Mutating a minibinder against a Butyricimonas sigma-70 factor

The target is an RNA polymerase sigma-70 factor from Butyricimonas, or possibly one domain of it, from a family that directs the polymerase to promoters. The site is largely helical and mixes aromatic, aliphatic and charged side chains. Every structure and outcome here is computed, and no binding has been measured.

Target sequence: MKNLLQDNLEGNVTFKKIFVTYYARIVYFAFQIIGDREEAEDIAQDTFVNFWNQKENVSQHEVAIKNYLYLTAKNLCLNQIRHNNIVKDYQAKNQFSIFDDTDIVNAIVSSEISSRIYQAIETLPAQCREVTRMAYIQGLKNQEIADNLQISINSVRVHKQRAIHLLRDKLSKKDLLLMIIFEKKLNSF

Starting binder, 87 residues: MSLRDLLRRLREIFFNLPGMSPEELPEALETIVEVAKRAARDPGNSRETRRRARRILRRAARLLFLYTVMHDDGNPPIIFLREQLRA

Folding the sequences together gives this model.
């Protein structure tokens, strides 16, 4: 059977592989534009629904898919900003009323720096990898990670510390710092 | 369970979606959908609470769609939950 075997980086890439690779990047990208975690997650989810519906019209080359995802997310963010401005009575939410191309470029650059971090995370031993994904990609708090993996909260802390130690060989200090900052922005309190 | 807790649970399901089994997904969503439906339909809830509940239902619908796409799966519990969201 050929469903997975028909995929390659230039011809056919499974939707599942694209989702795993880009979902967190698109959430982070949308959050930098929208400033609201729940809206950014809605944008990211709709981006992938839109991609699925339009995949026959998108080149199967990964760069084309990536560009499509960011363009779609950008357009959904701008539509959401326009919608938010229409329903405001008073300027309670005055951010992002006008959003220029420099802000979009900076958001893309920040999301692509995270790509090196994601790839390095994939090199970790299985338990460290899962803890690191949950903490730094998904933004889960230590207790939530412990509950999901059915391990103690102290084990979560140990795996996070071990992951940072292992990632020092794969990432610059700047990229490690960005990973930690990214987690804080996703958790937003 | 608060609506904020339901949104947090949906976020976790989305990040774990590629590895969820067809049995796990309906069980994880069933309570979330029931609580959100009741909150969205209760005239005693504020307009903001009803709006948040409807957001949860839309996210659940997206989840089921994306899961079906990822797994190409006509599993009966998935089909049943999709019908509940349309009603």
């Amino acid at each position: 059977m050929k469903n997975l075997l028909q995929d390659n980086l230039e011809g056919n890439v499974t939707f599942k592989k694209i989702f795993v690779t880009y979902y967190a990047r698109i959430v982070y990208f949308a959050f930098q534009i929208i400033g609201d975690r729940e809206e950014a997650e809605d944008i990211a989810q709709d981006t992938f629904v839109n991609f699925w519906n339009q995949k026959e019209n998108v080149s199967q080359h990964e760069v084309a898919i990536k560009n499509y995802l960011y363009l779609t997310a950008k357009n959904l963010c701008l539509n959401q900003i326009r919608h938010n401005n229409i329903v405001k009575d008073y300027q309670a939410k005055n951010q992002f009323s006008i959003f220029d191309d420099t802000d979009i470029v900076n958001a893309i650059v920040s999301s692509e720096i995270s790509s090196r971090i994601y790839q390095a995370i994939e090199t970790l031993p299985a338990q460290c990898r899962e803890v690191t994904r949950m903490a730094y990609i998904q933004g889960l708090k230590n207790q939530e990670i412990a509950d999901n993996l059915q391990i103690s909260i102290n084990s979560v802390r140990v795996h996070k510390q071990r992951a940072i130690h292992l990632l020092r060989d794969k990432l610059s200090k700047k990229d490690l710092l960005l990973m930690i900052i990214f987690e804080k922005k996703l958790n937003s309190f | 369970m608060s609506l904020r807790d339901l949104l947090r649970r949906l976020r976790e399901i989305f990040f774990n979606l590629p590895g969820m089994s067809p049995e796990e997904l309906p069980e994880a969503l069933e309570t979330i959908v029931e609580v959100a439906k009741r909150a969205a339909r209760d005239p005693g809830n504020s307009r903001e609470t009803r709006r948040r509940a409807r957001r949860i239902l839309r996210r659940a619908a997206r989840l089921l769609f994306l899961y079906t796409v990822m797994h190409d799966d006509g599993n009966p519990p998935i089909i049943f939950l999709r019908e509940q969201l349309r009603a």

The starting design has no reliably predicted position on the target. Each mutant is built on the best design so far and compared with it.

The first mutant combines P18D in the binder's helix 1 with M70F in helix 3, and is expected to hurt. Neither version docks convincingly, so there are no trustworthy contacts to explain the difference. The starting design stays.

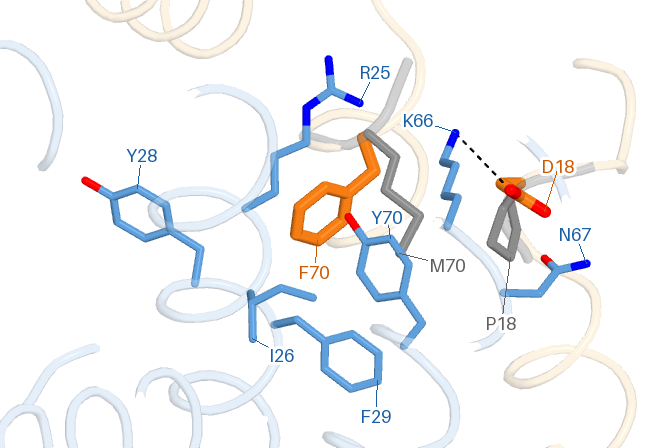
P18D and M70F near target Y28, F29 and Y70, with the old binder laid onto the new pose, old side chains in gray, new ones in orange and target residues in blue. These views use one predicted model apiece and draw its polar contacts as dashes; only those that persist from model to model count as bonds in the text.

F15Y, in helix 1, is expected to help and becomes the best design so far. The binder now takes up a credible position, with its Y15 lying against target Y23 and I137 and making a backbone hydrogen bond to Y23. Tyrosine keeps the ring and adds a hydroxyl, which may suit a partly polar surface better than phenylalanine does.

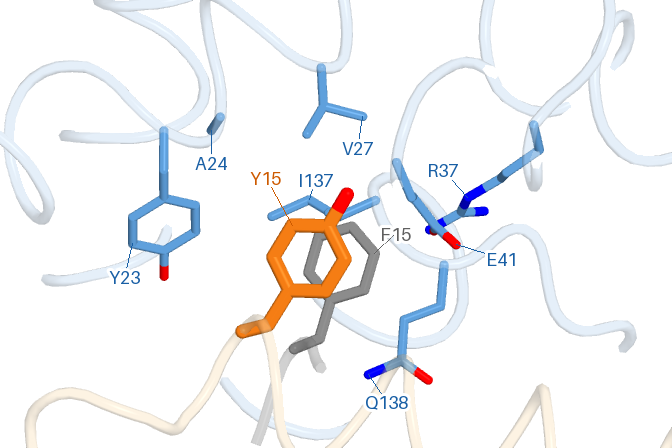
F15Y beside target Y23, A24, I137 and Q138.

With P18S, the binder is expected to suffer badly. The proline rests on target F19 and V20 and makes a backbone hydrogen bond to K16, whereas with serine the docking becomes uncertain. A polar side chain may sit poorly on this hydrophobic patch, so proline stays.

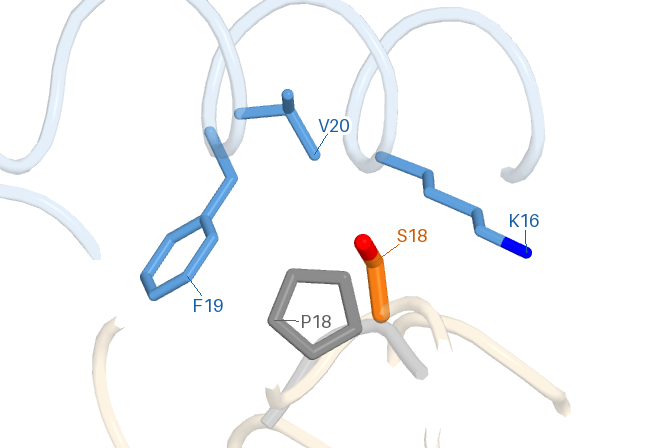
P18S with target K16, F19 and V20.

R62S, in helix 3, is expected to hurt greatly and is dropped. The arginine forms salt bridges with target D42 and D46, and without it the model finds no dependable arrangement. Serine has neither the charge nor the reach to serve both carboxylates.

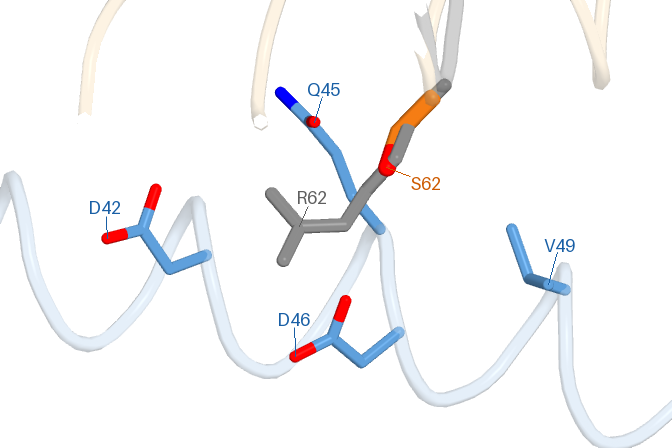
R62S facing target D42, Q45 and D46.

Pairing R11Q with Y15Q in helix 1 is expected to do heavy damage. Binder R11 pairs with target E41 and touches R37 and Q138, while binder Y15 covers target Y23 and I137. The glutamines remove a charge and a ring at once, and the complex loses its defined pose. Neither can be blamed separately, and both are discarded.

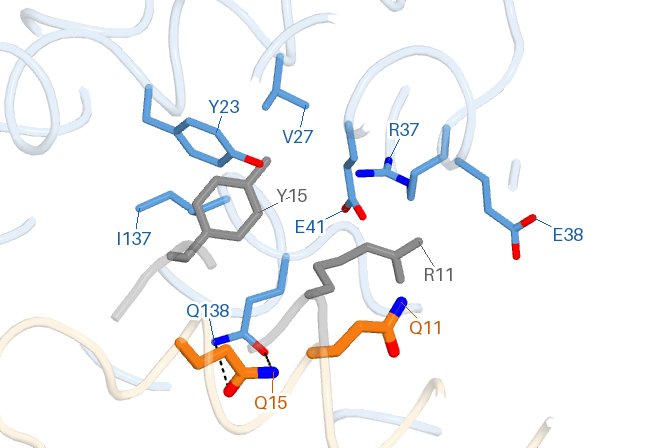
R11Q and Y15Q among target Y23, R37, E41 and I137.

Trimming helix 3 with V69A is expected to help, and the alanine is carried forward. It touches target F15 and W52 just as the valine does, though binder F14 loses contact with target E41. Perhaps a smaller side chain lets the helix settle more comfortably against the two rings, but the contacts alone do not explain the gain.

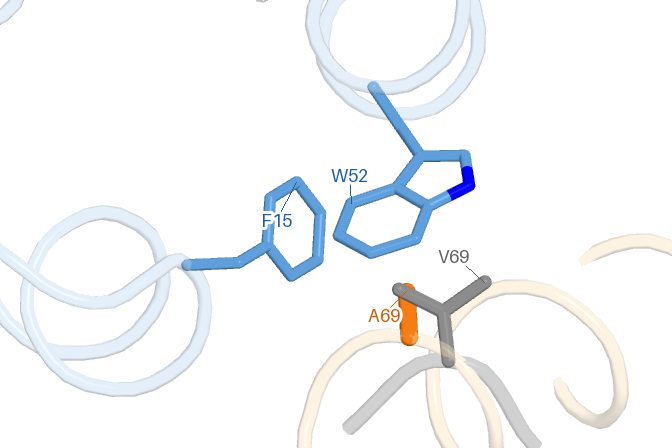
V69A against target F15 and W52.

R62H with M70Q, both in helix 3, is expected to hurt severely, and the pair is not kept. Binder R62 bridges target D42 and D46 and hydrogen-bonds to Q45, and binder M70 lies on target F15, K16 and F19. The mutant has no convincing placement. Histidine is short and mostly neutral, and glutamine is polar where methionine is greasy, so either could be responsible.

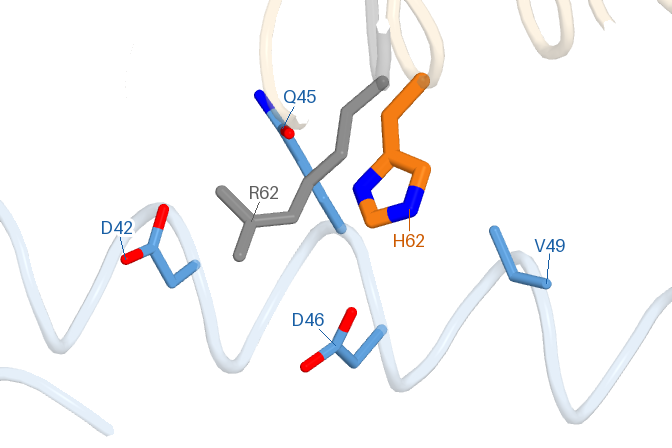
R62H near target D42, Q45 and D46.

L7V in helix 1, together with D72G in a loop, is expected to help a great deal, making this the best design so far. The leucine only grazes target E38, while the valine sits against it. The aspartate has no consistent partner, and the glycine just brushes target N12.

The wider interface shifts too. Binder A69 gains a backbone hydrogen bond to target N12, and binder P18 and R62 gain packing against target K16 and D42, respectively. Binder F14 lets go of target V27, and binder L66 of target Q45. Glycine's flexibility, or one less negative charge near an acidic target, might allow this reseating, but the credit belongs to the pair.

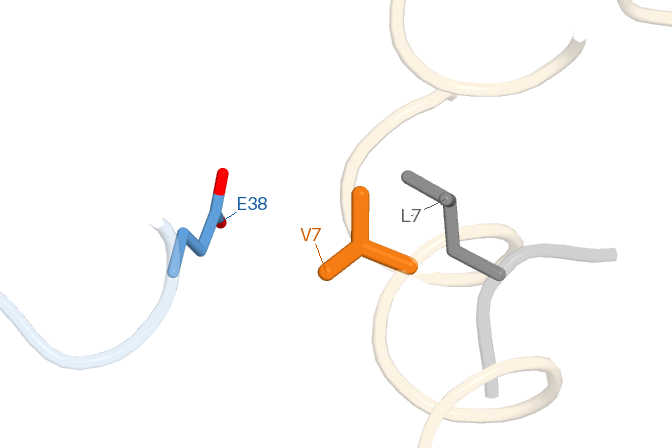
L7V next to target E38.

The helix 1 mutations R11D and E12M are expected to hurt and are left behind. Binder R11 forms a salt bridge with target E41, despite lying near the positive R37. Aspartate turns that attraction into repulsion and no longer reaches target R37 or Q138. Binder E12 only skims target Q138, and methionine finds no lasting contact. The charge reversal is the likelier cause, though it is not tested alone.

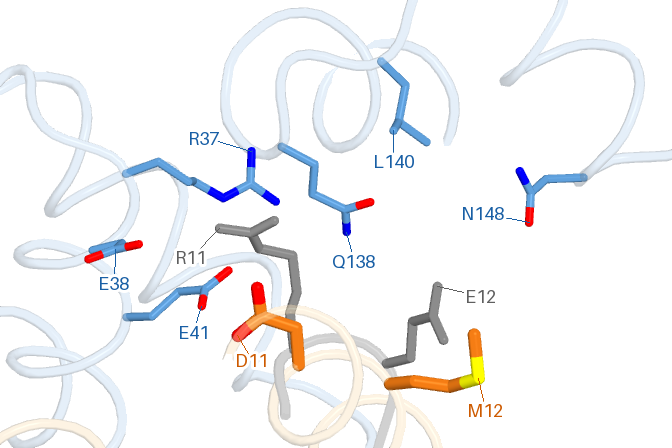
R11D and E12M near target R37, E41 and Q138.

A large setback is expected from F14M in helix 1 with L66N in helix 3. Methionine keeps the phenylalanine's contacts with target Y23 and Q45 and adds F19. Asparagine, however, gives up the leucine's packing on target F15, F48 and V49 for a hydrogen bond to the backbone of Q45. Binder R62 also loses its packing on target D42 and its hydrogen bond to Q45. I suspect the abandoned hydrophobic patch, though the mutations are not separated. Neither is kept.

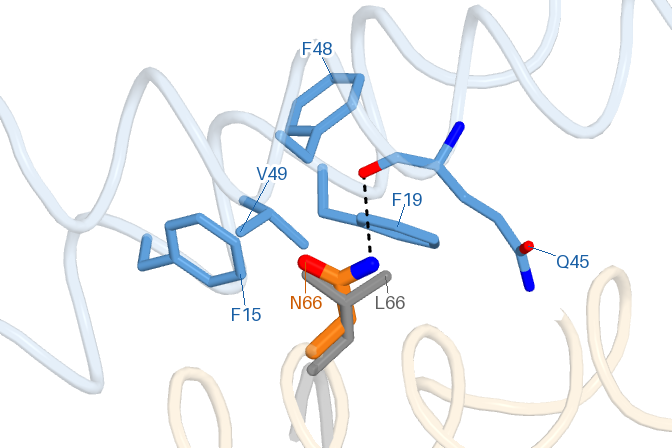
L66N by target F15, Q45, F48 and V49.

F14Y, accompanied by L85V in helix 4, is expected to help, and both enter the best design so far. Tyrosine preserves the ring's packing on target Y23 and Q45 and adds a hydrogen bond to Q45. Binder position 85 has no persistent target contact with either side chain. The new bond is a plausible explanation, but an indirect effect of the valine cannot be excluded.

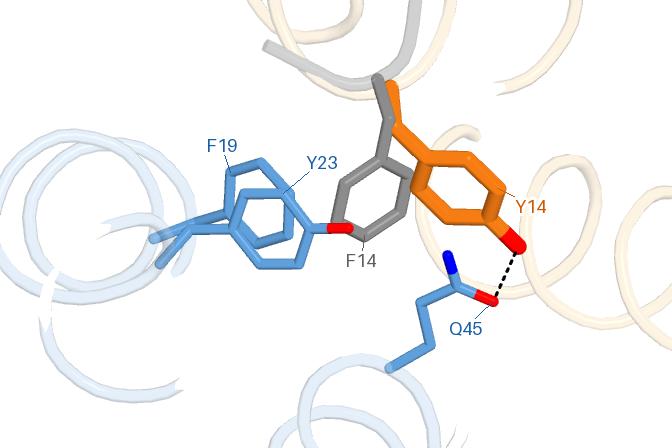
F14Y with target F19, Y23 and Q45.

R62K is expected to hurt, so arginine remains. Lysine keeps the salt bridge to target D46 and still touches Q45, but loses the bridge to D42, the hydrogen bond to Q45 and the contact with V49. Binder Y15 and R55 also lose packing on target Q138 and E38, respectively. Charge alone seems insufficient, presumably because arginine's broad guanidinium group can engage several partners at once.

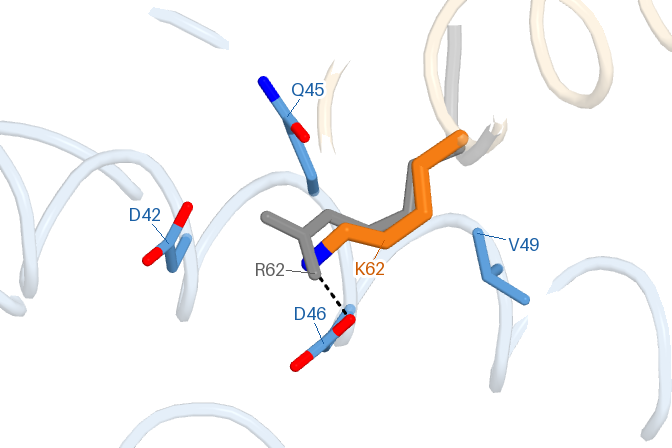
R62K opposite target D42, Q45, D46 and V49.

Neutralizing a helix 3 charge with R59Q is expected to hurt, and the mutation is set aside. The arginine's salt bridges to target E41 and D42 become a hydrogen bond to D42, and binder A69 loses its backbone bond to target N12. A neutral amide is probably a poorer match for this acidic stretch.

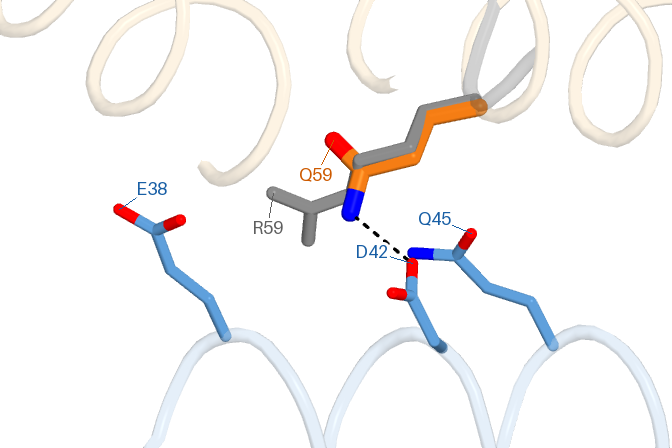
R59Q near target E38, D42 and Q45, with the old binder laid onto the new pose.

P18A is expected to make little difference, and proline is retained. Alanine still touches target K16 but loses the backbone hydrogen bond and the packing on F19 and V20, so those contacts look dispensable here. The contrast with serine suggests a preference for a small nonpolar residue, although serine was tried in an earlier design.

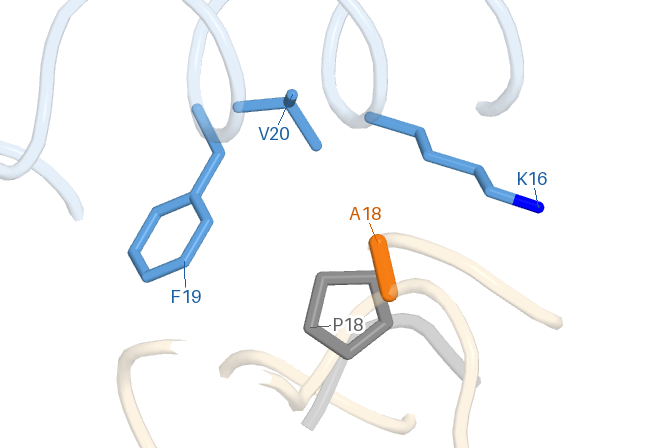
P18A alongside target K16, F19 and V20.

Combining I32V in helix 2 with R59Q is expected to hurt, and the best design so far stands. Neither side chain at binder position 32 engages the target consistently, and glutamine again trades the bridges to target E41 and D42 for a hydrogen bond to D42. R59Q alone is already unfavorable, and the valine does not rescue it.

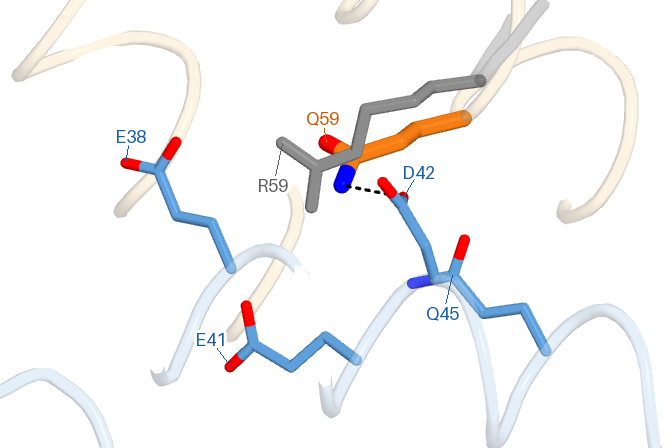
R59Q with target E38, E41, D42 and Q45.

On its own, M70Q is expected to hurt considerably and is rejected. Glutamine touches the same target residues as methionine, F15, K16 and F19, so the explanation probably lies in chemistry: an amide pressed against aromatic rings gives up water with little in return. This mutation could also account for much of the earlier loss alongside R62H.

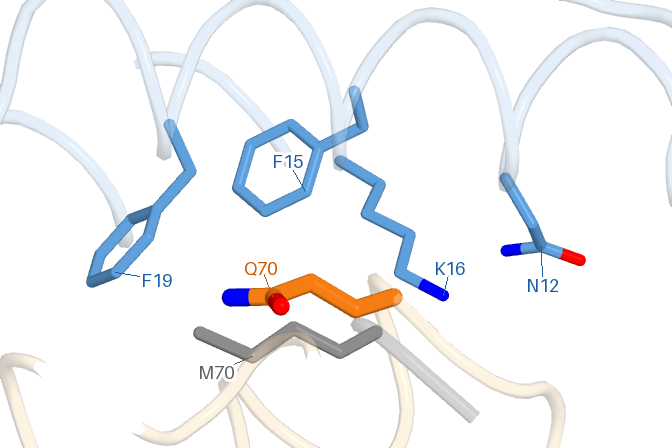
M70Q against target F15, K16 and F19.

T68V, in helix 3, is expected to hurt and is not adopted. Threonine and valine are similar in shape, and each makes only glancing contact with target N12. The interface offers no clear reason for the result.

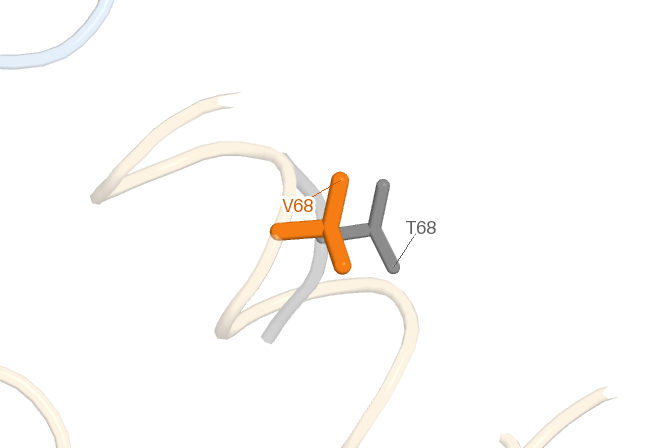
T68V, with no target residue close enough to be drawn.

The best design overall carries L7V, F14Y, F15Y, V69A, D72G and L85V. It has a confidently modelled interface and is predicted to be far better than the start.

Final binder: MSLRDLVRRLREIYYNLPGMSPEELPEALETIVEVAKRAARDPGNSRETRRRARRILRRAARLLFLYTAMHGDGNPPIIFLREQVRA

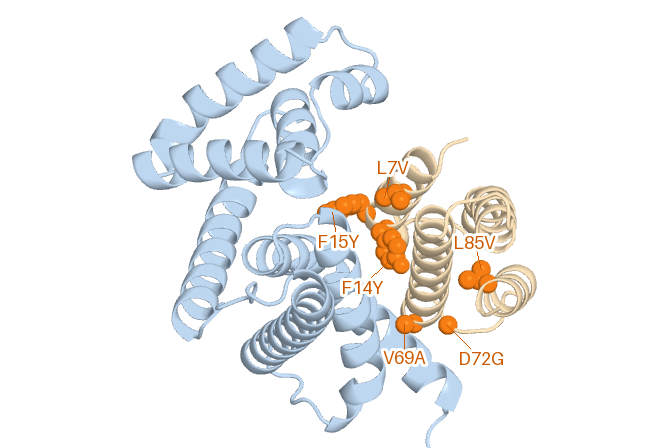
The final complex, with the target in pale blue, the binder in pale orange and side chains that differ from the start as orange spheres.

The predictions favor a binder that meets the target's acidic stretch with arginines and its aromatic patch with nonpolar side chains. Binder R62, spanning target D42, Q45 and D46, is the clearest case, since even lysine falls short. Binder R59 is favored beside target E41 and D42, and R11 probably matters at E41. Binder R8 pairs with target E144, R52 with E38, and R55 with E38 and D42, though these three are untested.

On the aromatic patch, the models favor methionine at binder position 70 against target F15 and F19, and alanine at 69 against F15 and W52. Binder L66 fills the surface of target F15, F48 and V49, with the untested F65 covering V49 and W52. Tyrosines at binder positions 14 and 15 combine packing on target Y23 with hydrogen bonds, in the final model to Q45 and the backbone of I137, respectively. Position 18 accepts proline or alanine. The predictions argue against removing or reversing the positive charges, and against polar side chains at binder positions 18, 70 and probably 66.